# A minibinder against a Paracoccus cAMP-binding domain

The target was a Paracoccus cAMP-binding domain of the kind found in CRP and in the regulatory subunits of cAMP-dependent protein kinases, and the binder was a 67-residue miniprotein.

Target sequence: MPEALFIVLEGWIKLYRMAPSRVEAVVTTLSDGQSFGEAAALCGQPYLMSAGAISPSRLLRLDAGHVRRLLHSEPVLAASMLAPAFVHLEQLVTHIEELKARTSVERVTEFLLSLAAECEGECSIALPYSKGLIAGQLGMKPETLSRAFARLREHGVQADATVVRIEDMDRLRDLLAEEVA

Starting binder: RRLSFRSSEELFERLREAIKRNGGFSLVDVDPGADLLDDDDDSFVAVSVDPDEVARAIVEFLRSARR

Modelled complex:
Amino acid sequence: MPEALFIVLEGWIKLYRMAPSRVEAVVTTLSDGQSFGEAAALCGQPYLMSAGAISPSRLLRLDAGHVRRLLHSEPVLAASMLAPAFVHLEQLVTHIEELKARTSVERVTEFLLSLAAECEGECSIALPYSKGLIAGQLGMKPETLSRAFARLREHGVQADATVVRIEDMDRLRDLLAEEVA
Amino acid sequence: RRLSFRSSEELFERLREAIKRNGGFSLVDVDPGADLLDDDDDSFVAVSVDPDEVARAIVEFLRSARR
């Protein structure tokens, strides 16, 4: 029974499900200014995902019953507190759509293109955080991420621990365009 | 669009009074590896339940989310 919803004030939280194979499938990661558990707690439904801290974190914990009473007695105040969660919901829907529609190679490609938005031709990208976290954010095991990078070598993408070199940005964009159209 | 108050001070005061009246809000610290939604409330160590501190944290959260 869901008892609370949470707002992340500092640190990193993962939201994940346990697949039938008992493998953790990270759905998304959250940091400062993002929230989780609100749909289950506010609607009285079971939590659909698990949550765990990736790094030491500070959260605001809001008891579901108290939030529901606040919505009744102070609706303007409650709406103001929850407004950022509604903006974030659209971002989550977009992320879910990407995960359902794309292969592992396509997810990595889209991630790299998002980091290199202004690059043309040959480009080098510094990875913003660990490959383990990247794999989780993209919804794959670390081994799957490694295989996706290995596959991308055929398309001119060379990765080491902290840097990715792309030989031709247009070729990389073409890879993604064939699937999404 | 979001609803707004005349000032951050007004929002803080309204939040503080609501938290003081209702309770149920707290600041908590968690370490890596904790399953935050797995079972009962034993997975959290409350840092504060003080209405002033909680209301301030909410106001700061809303400021950082402002656009």

The site centered on a target strand running from Ser57 to Asp63, which paired backbone to backbone with binder residues 24 to 30. The binder's two helices and Phe25 met a largely hydrophobic target surface that included Val67, Leu70, Leu77, Met81 and Pro84. A binder loop carrying Leu36 and Leu37 lay against target Phe6, Phe36, Tyr47 and Ala51.

Nothing here was made or assayed; all structures and effects on binding were computed. Each mutant was built on the working design, the best sequence up to that point, and compared with it.

## Ser26Tyr + Pro32Phe + Leu36Ile

Ser26Tyr + Pro32Phe + Leu36Ile left predicted affinity about the same. On the binder strand, Tyr26 kept the backbone hydrogen bond to target Arg61 and added side-chain packing. In the loop, Phe32 lost proline's contact with target Pro56, while Ile36 gave up target Gly52 and reached Phe6, Phe36 and Leu59. Gains and losses may have cancelled, and the starting sequence remained the working design.

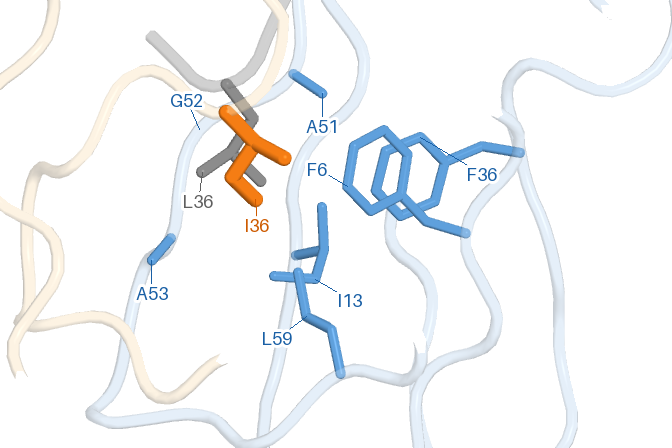
Leu36Ile near target Phe6, Phe36, Ala51 and Leu59, with the old side chain gray, the new one orange and target residues blue. Dashes in these pictures mark polar contacts in a single prediction; the text follows the consensus of the predictions, so the two can differ.

## Leu3Val + Ser26Asp + Phe61Leu

Leu3Val + Ser26Asp + Phe61Leu was expected to hurt binding. Val3, near the binder's N terminus, only grazed target Val76. In the second helix, Leu61 still touched target Gly33 but lost the ring's contacts with Ile7 and Pro84. Asp26 formed a salt bridge with target Arg61, which apparently could not repay the lost hydrophobic packing. The mutant was discarded.

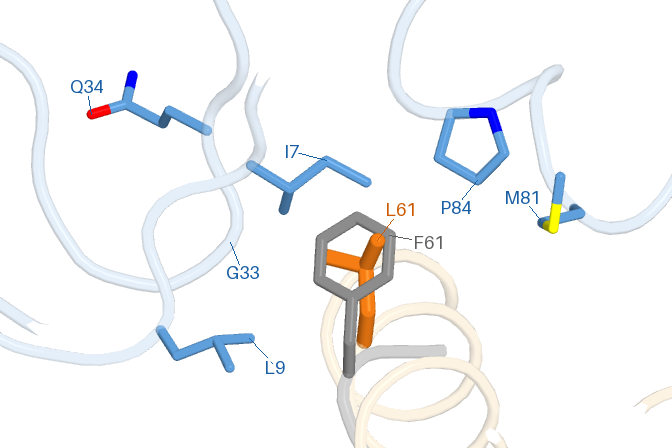
Phe61Leu with target Ile7, Gly33, Met81 and Pro84.

## Leu15Phe + Ala65Lys

The substitutions Leu15Phe + Ala65Lys were predicted to be harmless but brought no advantage, and were not kept. In the binder's first helix, Phe15 rested on target Leu77 and Met81, as leucine had. In the second, Lys65 took over alanine's contact with target Pro84. The larger side chains seemed to fit without finding new partners.

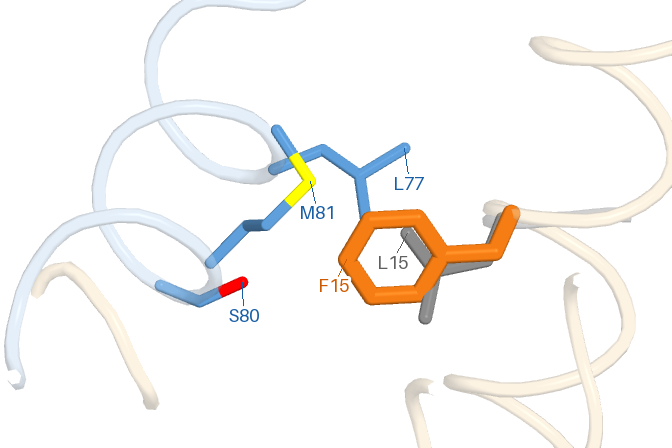
Leu15Phe beside target Leu77, Ser80 and Met81.

## Phe25Gln

With Phe25Gln, predicted affinity decreased sharply. The ring, at the start of the binder strand, had nestled among target Leu62, His66, Val67, Leu70 and Met81. The mutant could not be placed reliably on the target, so glutamine's contacts were unknown. A polar amide is probably a poor filling for so hydrophobic a pocket, and Phe25 stayed.

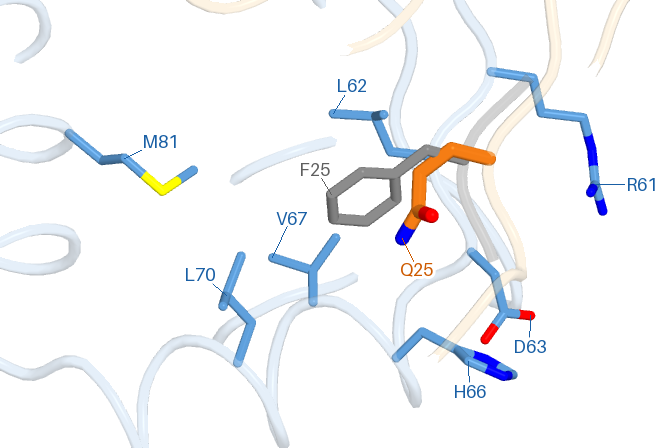
Phe25Gln and target Leu62, His66, Val67, Leu70 and Met81.

## Ser43Pro

Ser43Pro improved the modelled interface and entered the working design. Neither serine nor proline made a lasting contact with the target from this binder loop, so the contacts did not explain the gain. Proline restricts backbone motion and might have steadied the loop next to binder Phe44.

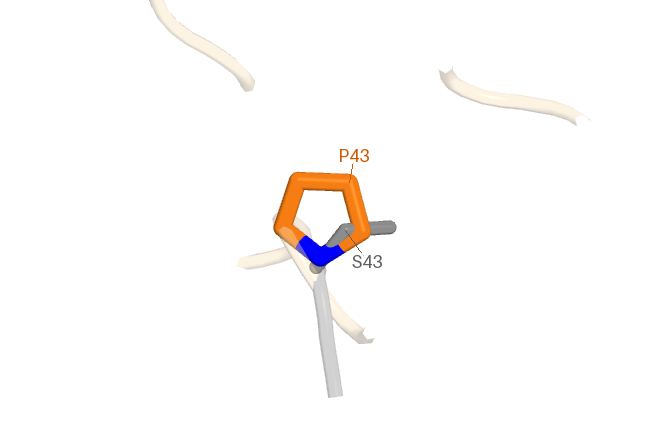
Ser43Pro, with no target residue near enough to be drawn.

## Ala18Phe + Asp35Asn

Ala18Phe + Asp35Asn was expected to help, and both substitutions were carried forward. In the first helix, Phe18 packed against target Leu70, which alanine had scarcely reached. In the loop, Asn35 lost aspartate's hydrogen bonds to target Ser50 and Ala51, but binder Gly33 and Ala34 gained backbone bonds to target Ala53. Better hydrophobic coverage, a reseated loop or both could have accounted for the result.

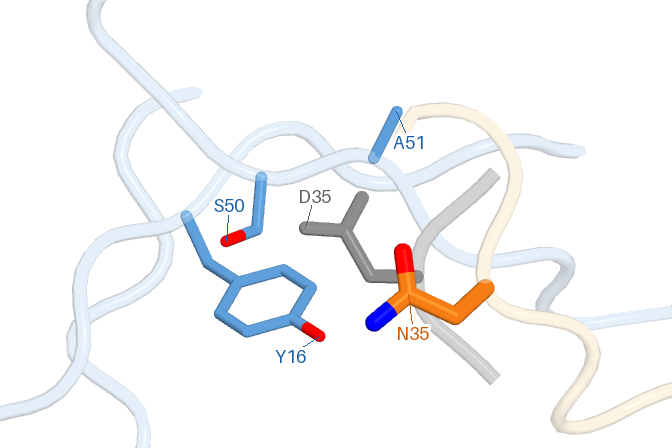
Asp35Asn near target Tyr16, Ser50 and Ala51.

## Leu36Tyr

Leu36Tyr caused the modelled interface to deteriorate. By now the binder's leucine lay among target Ile13, Phe36, Ala51 and Leu59. Tyrosine kept the backbone bond to Ala51 but packed only on that residue and Gly52, and binder Gly33 lost its bond to target Ala53. The long, polar-tipped ring probably did not fit the hydrophobic recess, and it was not retained.

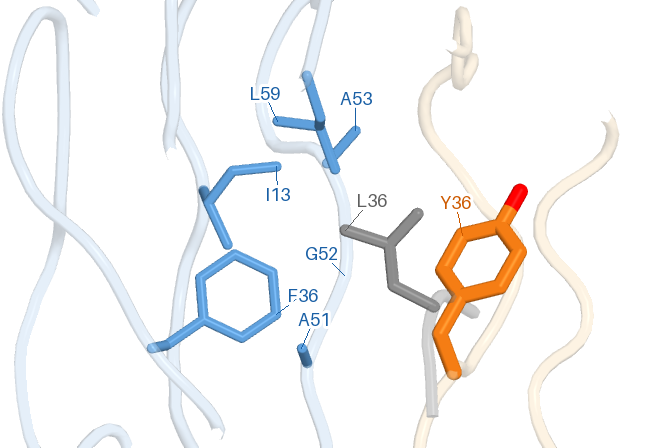
Leu36Tyr with target Ile13, Phe36, Ala51, Gly52 and Leu59.

## Ser4Tyr + Val30Ile + Leu62Met

Predicted affinity after Ser4Tyr + Val30Ile + Leu62Met was essentially unchanged. Tyr4, in the binder's N-terminal loop, found no steady partner. Ile30 preserved the strand pairing with target Ser57 and extended to Ala53 and Leu59, whereas Met62 in the second helix held target Ser80 and Met81 but lost Pro84. This looked like an even trade, and the working design stood.

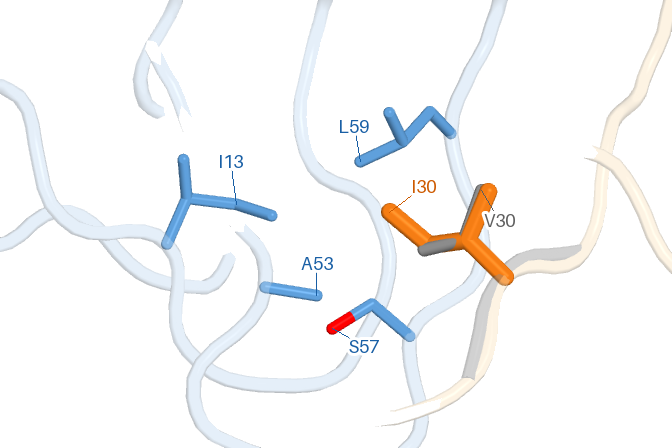
Val30Ile beside target Ile13, Ala53, Ser57 and Leu59.

## Phe18Gly

Phe18Gly was predicted to be harmful and was rejected. Removing the side chain ended its packing on target Leu70, and nearby binder Leu15 lost touch with target Met81. This single substitution supported a role for the ring, although glycine also tends to destabilize helices and may have cost something on its own.

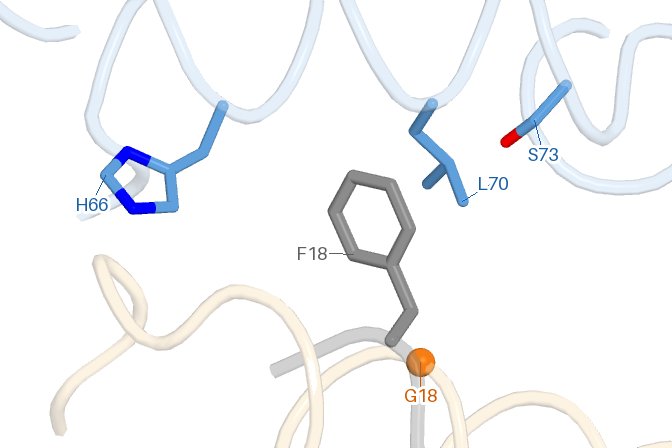
Phe18Gly opposite target His66, Leu70 and Ser73.

## Gly24Thr + Ser26Tyr + Leu27Tyr

For Gly24Thr + Ser26Tyr + Leu27Tyr, the modelled interface deteriorated severely, and none was kept. Thr24 lost glycine's backbone bond to target Asp63, and Tyr27 left target Leu60 for Leu9 and Arg58. Between them, binder Phe25 slipped away from target Val67, Leu70 and Met81. Tyr26 still paired with target Arg61 and had appeared in an earlier neutral mutant, so suspicion fell mainly on positions 24 and 27.

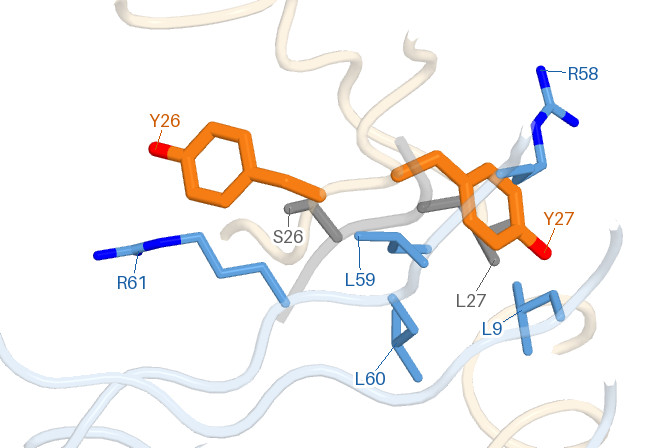
Leu27Tyr and Ser26Tyr along target Arg58 to Arg61, with Leu9 nearby.

## Arg21Lys + Phe25Tyr

Arg21Lys + Phe25Tyr decreased predicted affinity and was set aside. At binder position 21, in the first helix, arginine no longer had a steady target contact, and lysine made none. Tyr25 stayed against target Leu62 and His66 but lost Val67, Leu70 and Met81. Its hydroxyl was the likelier cause, since burying a polar group without a partner is costly.

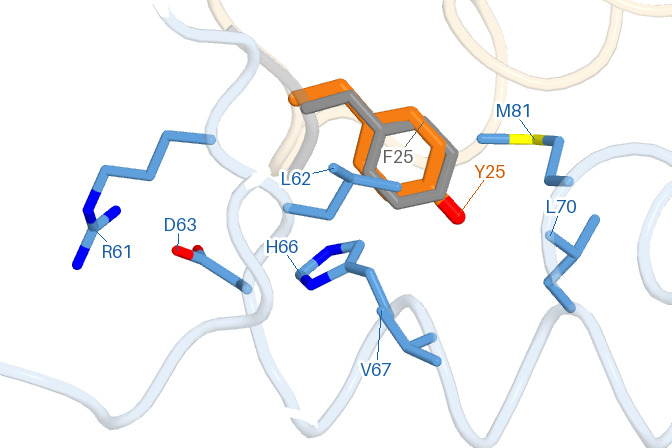
Phe25Tyr with target Leu62, His66, Val67, Leu70 and Met81.

## Phe25Met + Val28Phe

Phe25Met + Val28Phe was expected to hurt binding badly. Of the ring's former partners, Met25 retained only target Leu62. Farther along the binder strand, Phe28 kept its backbone bond and packing with target Leu59 and added Phe6 and Arg61. Phe28 could not be cleared of blame, but the result suggested that the pocket at position 25 needed a ring's shape as well as hydrophobicity. Both were dropped.

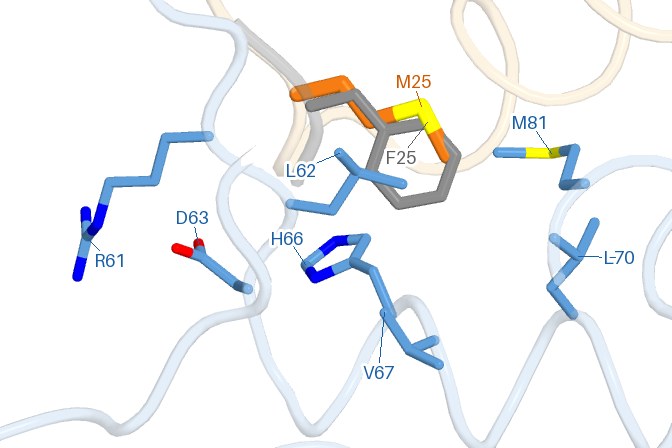
Phe25Met and target Leu62, His66, Val67, Leu70 and Met81.

## Phe18Met + Val28Ala

With Phe18Met + Val28Ala, predicted affinity fell, and the working design was unchanged. Binder Met18 still reached target Leu70. Ala28 preserved the backbone bond to target Leu59 but lost valine's packing on it, and binder Phe5, Leu15 and Phe25 also shed contacts. Valine favors strands more than alanine does, so both packing and strand stability may have suffered, though Met18 could have contributed.

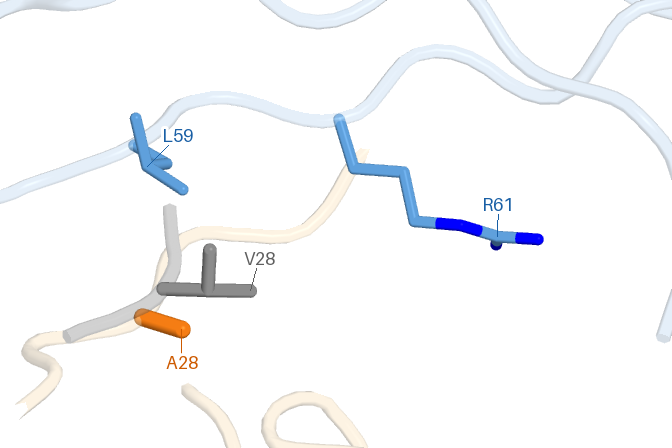
Val28Ala beside target Leu59 and Arg61.

## Leu36Pro + Leu37Gln + Phe61Trp

Leu36Pro + Leu37Gln + Phe61Trp increased predicted affinity and became the working design. Binder Pro36, which has no amide hydrogen, lost the backbone bond to target Ala51, but it occupied much of leucine's recess, trading target Ile13 for Phe6. Gln37 retained leucine's partners, target Phe6, Phe36, Tyr47 and Ala51.

In the second helix, Trp61 kept the old ring's contacts, added target Met81 and hydrogen-bonded to the backbone of target Gly33. A larger ring with an NH donor plausibly suited this spot, but the credit could not be divided among the three substitutions.

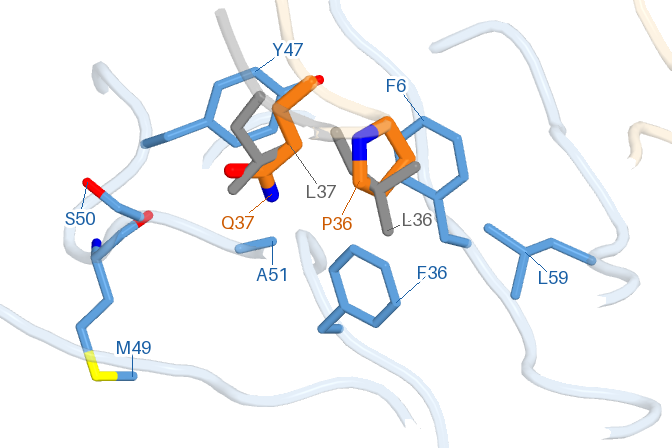
Leu37Gln and Leu36Pro against target Phe6, Phe36, Tyr47, Ala51 and Leu59.

## Lys20Ala + Ser26Ala + Ala65Gln

The combination Lys20Ala + Ser26Ala + Ala65Gln was predicted to be harmful and was not adopted. Binder position 20, in the first helix, had no steady target contact before or after, and Ala26 still paired with target Arg61. Gln65 kept its packing on target Pro84 and even gained a hydrogen bond to the backbone of target Gly33. These contacts offered no clear reason for the decline.

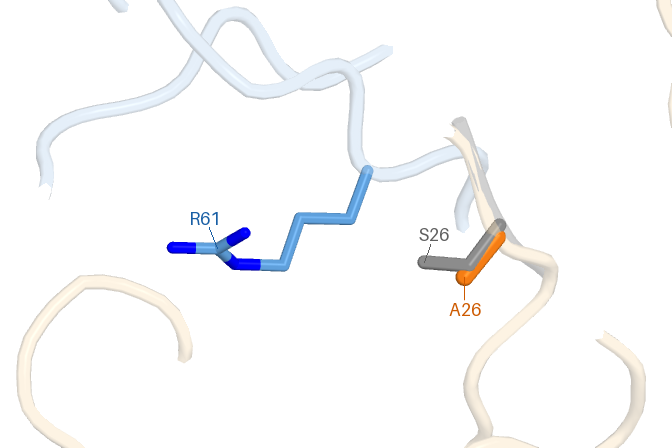
Ser26Ala next to target Arg61.

## Phe5Asp + Asn22Glu + Ile58Leu

After Phe5Asp + Asn22Glu + Ile58Leu, the modelled interface deteriorated. Asp5 abandoned the N-terminal loop's packing on target Val76, Leu77 and Ser80. In the second helix, Leu58 kept target Leu60 but lost Met81. At the end of the first helix, Glu22 replaced a hydrogen bond to target Arg69 with a salt bridge, which apparently did not offset the lost nonpolar contact. The mutant was discarded.

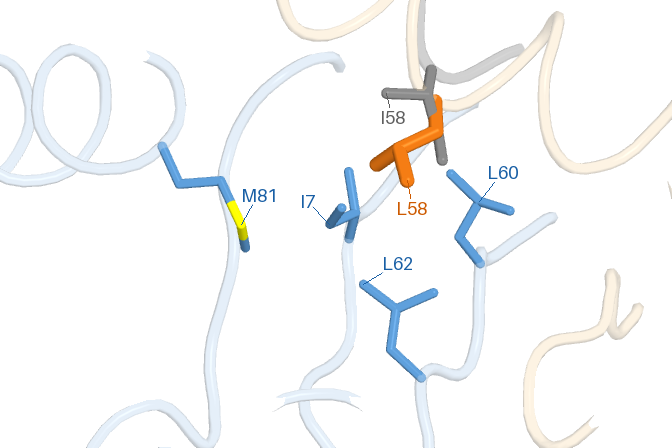
Ile58Leu with target Ile7, Leu60, Leu62 and Met81.

## The resulting design

The best design overall carried Ala18Phe + Asp35Asn + Leu36Pro + Leu37Gln + Ser43Pro + Phe61Trp. Its predicted binding was far better than that of the starting sequence, and its interface was modelled with confidence.

Final binder: RRLSFRSSEELFERLREFIKRNGGFSLVDVDPGANPQDDDDDPFVAVSVDPDEVARAIVEWLRSARR

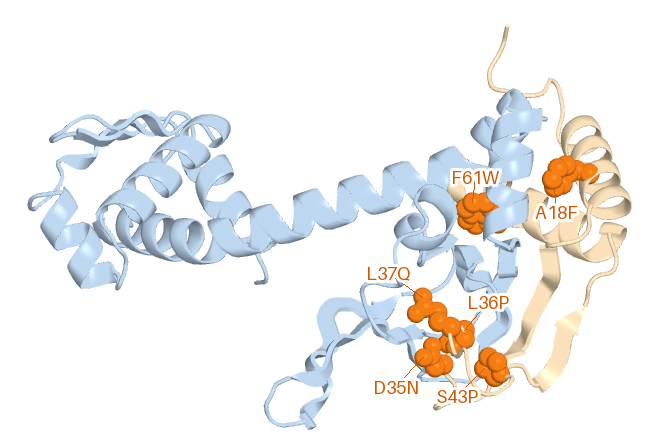
The whole final complex, with the target pale blue, the binder pale orange and side chains that differ from the start as orange spheres.

## What the target asks of a binder

The predictions favored a binder strand paired with target residues 57 to 63, with Gly24, Leu27 and Val28 left in place. Binder Phe25 appeared especially important: every mutant that replaced it fared worse, whether with glutamine, tyrosine or methionine, although only glutamine was tried alone.

On the target's helices, the models favored broad hydrophobic coverage: binder Phe5 on target Val76, Phe18 on target Leu70, and Leu15 and Ile58 on target Met81. A large aromatic residue suited binder position 61, with tryptophan in the best combination. In the loops, the predictions favored proline at binder position 43 and a compact nonpolar residue at 36, where leucine, isoleucine and proline were accommodated and tyrosine was not. Position 37 could carry glutamine.

The changes to avoid, by these predictions, were polar groups in the Phe25 pocket, added bulk at positions 24 and 27 together, and smaller or charged replacements for the hydrophobic anchors. New salt bridges to target Arg61 or Arg69 did not rescue mutants that had lost such packing.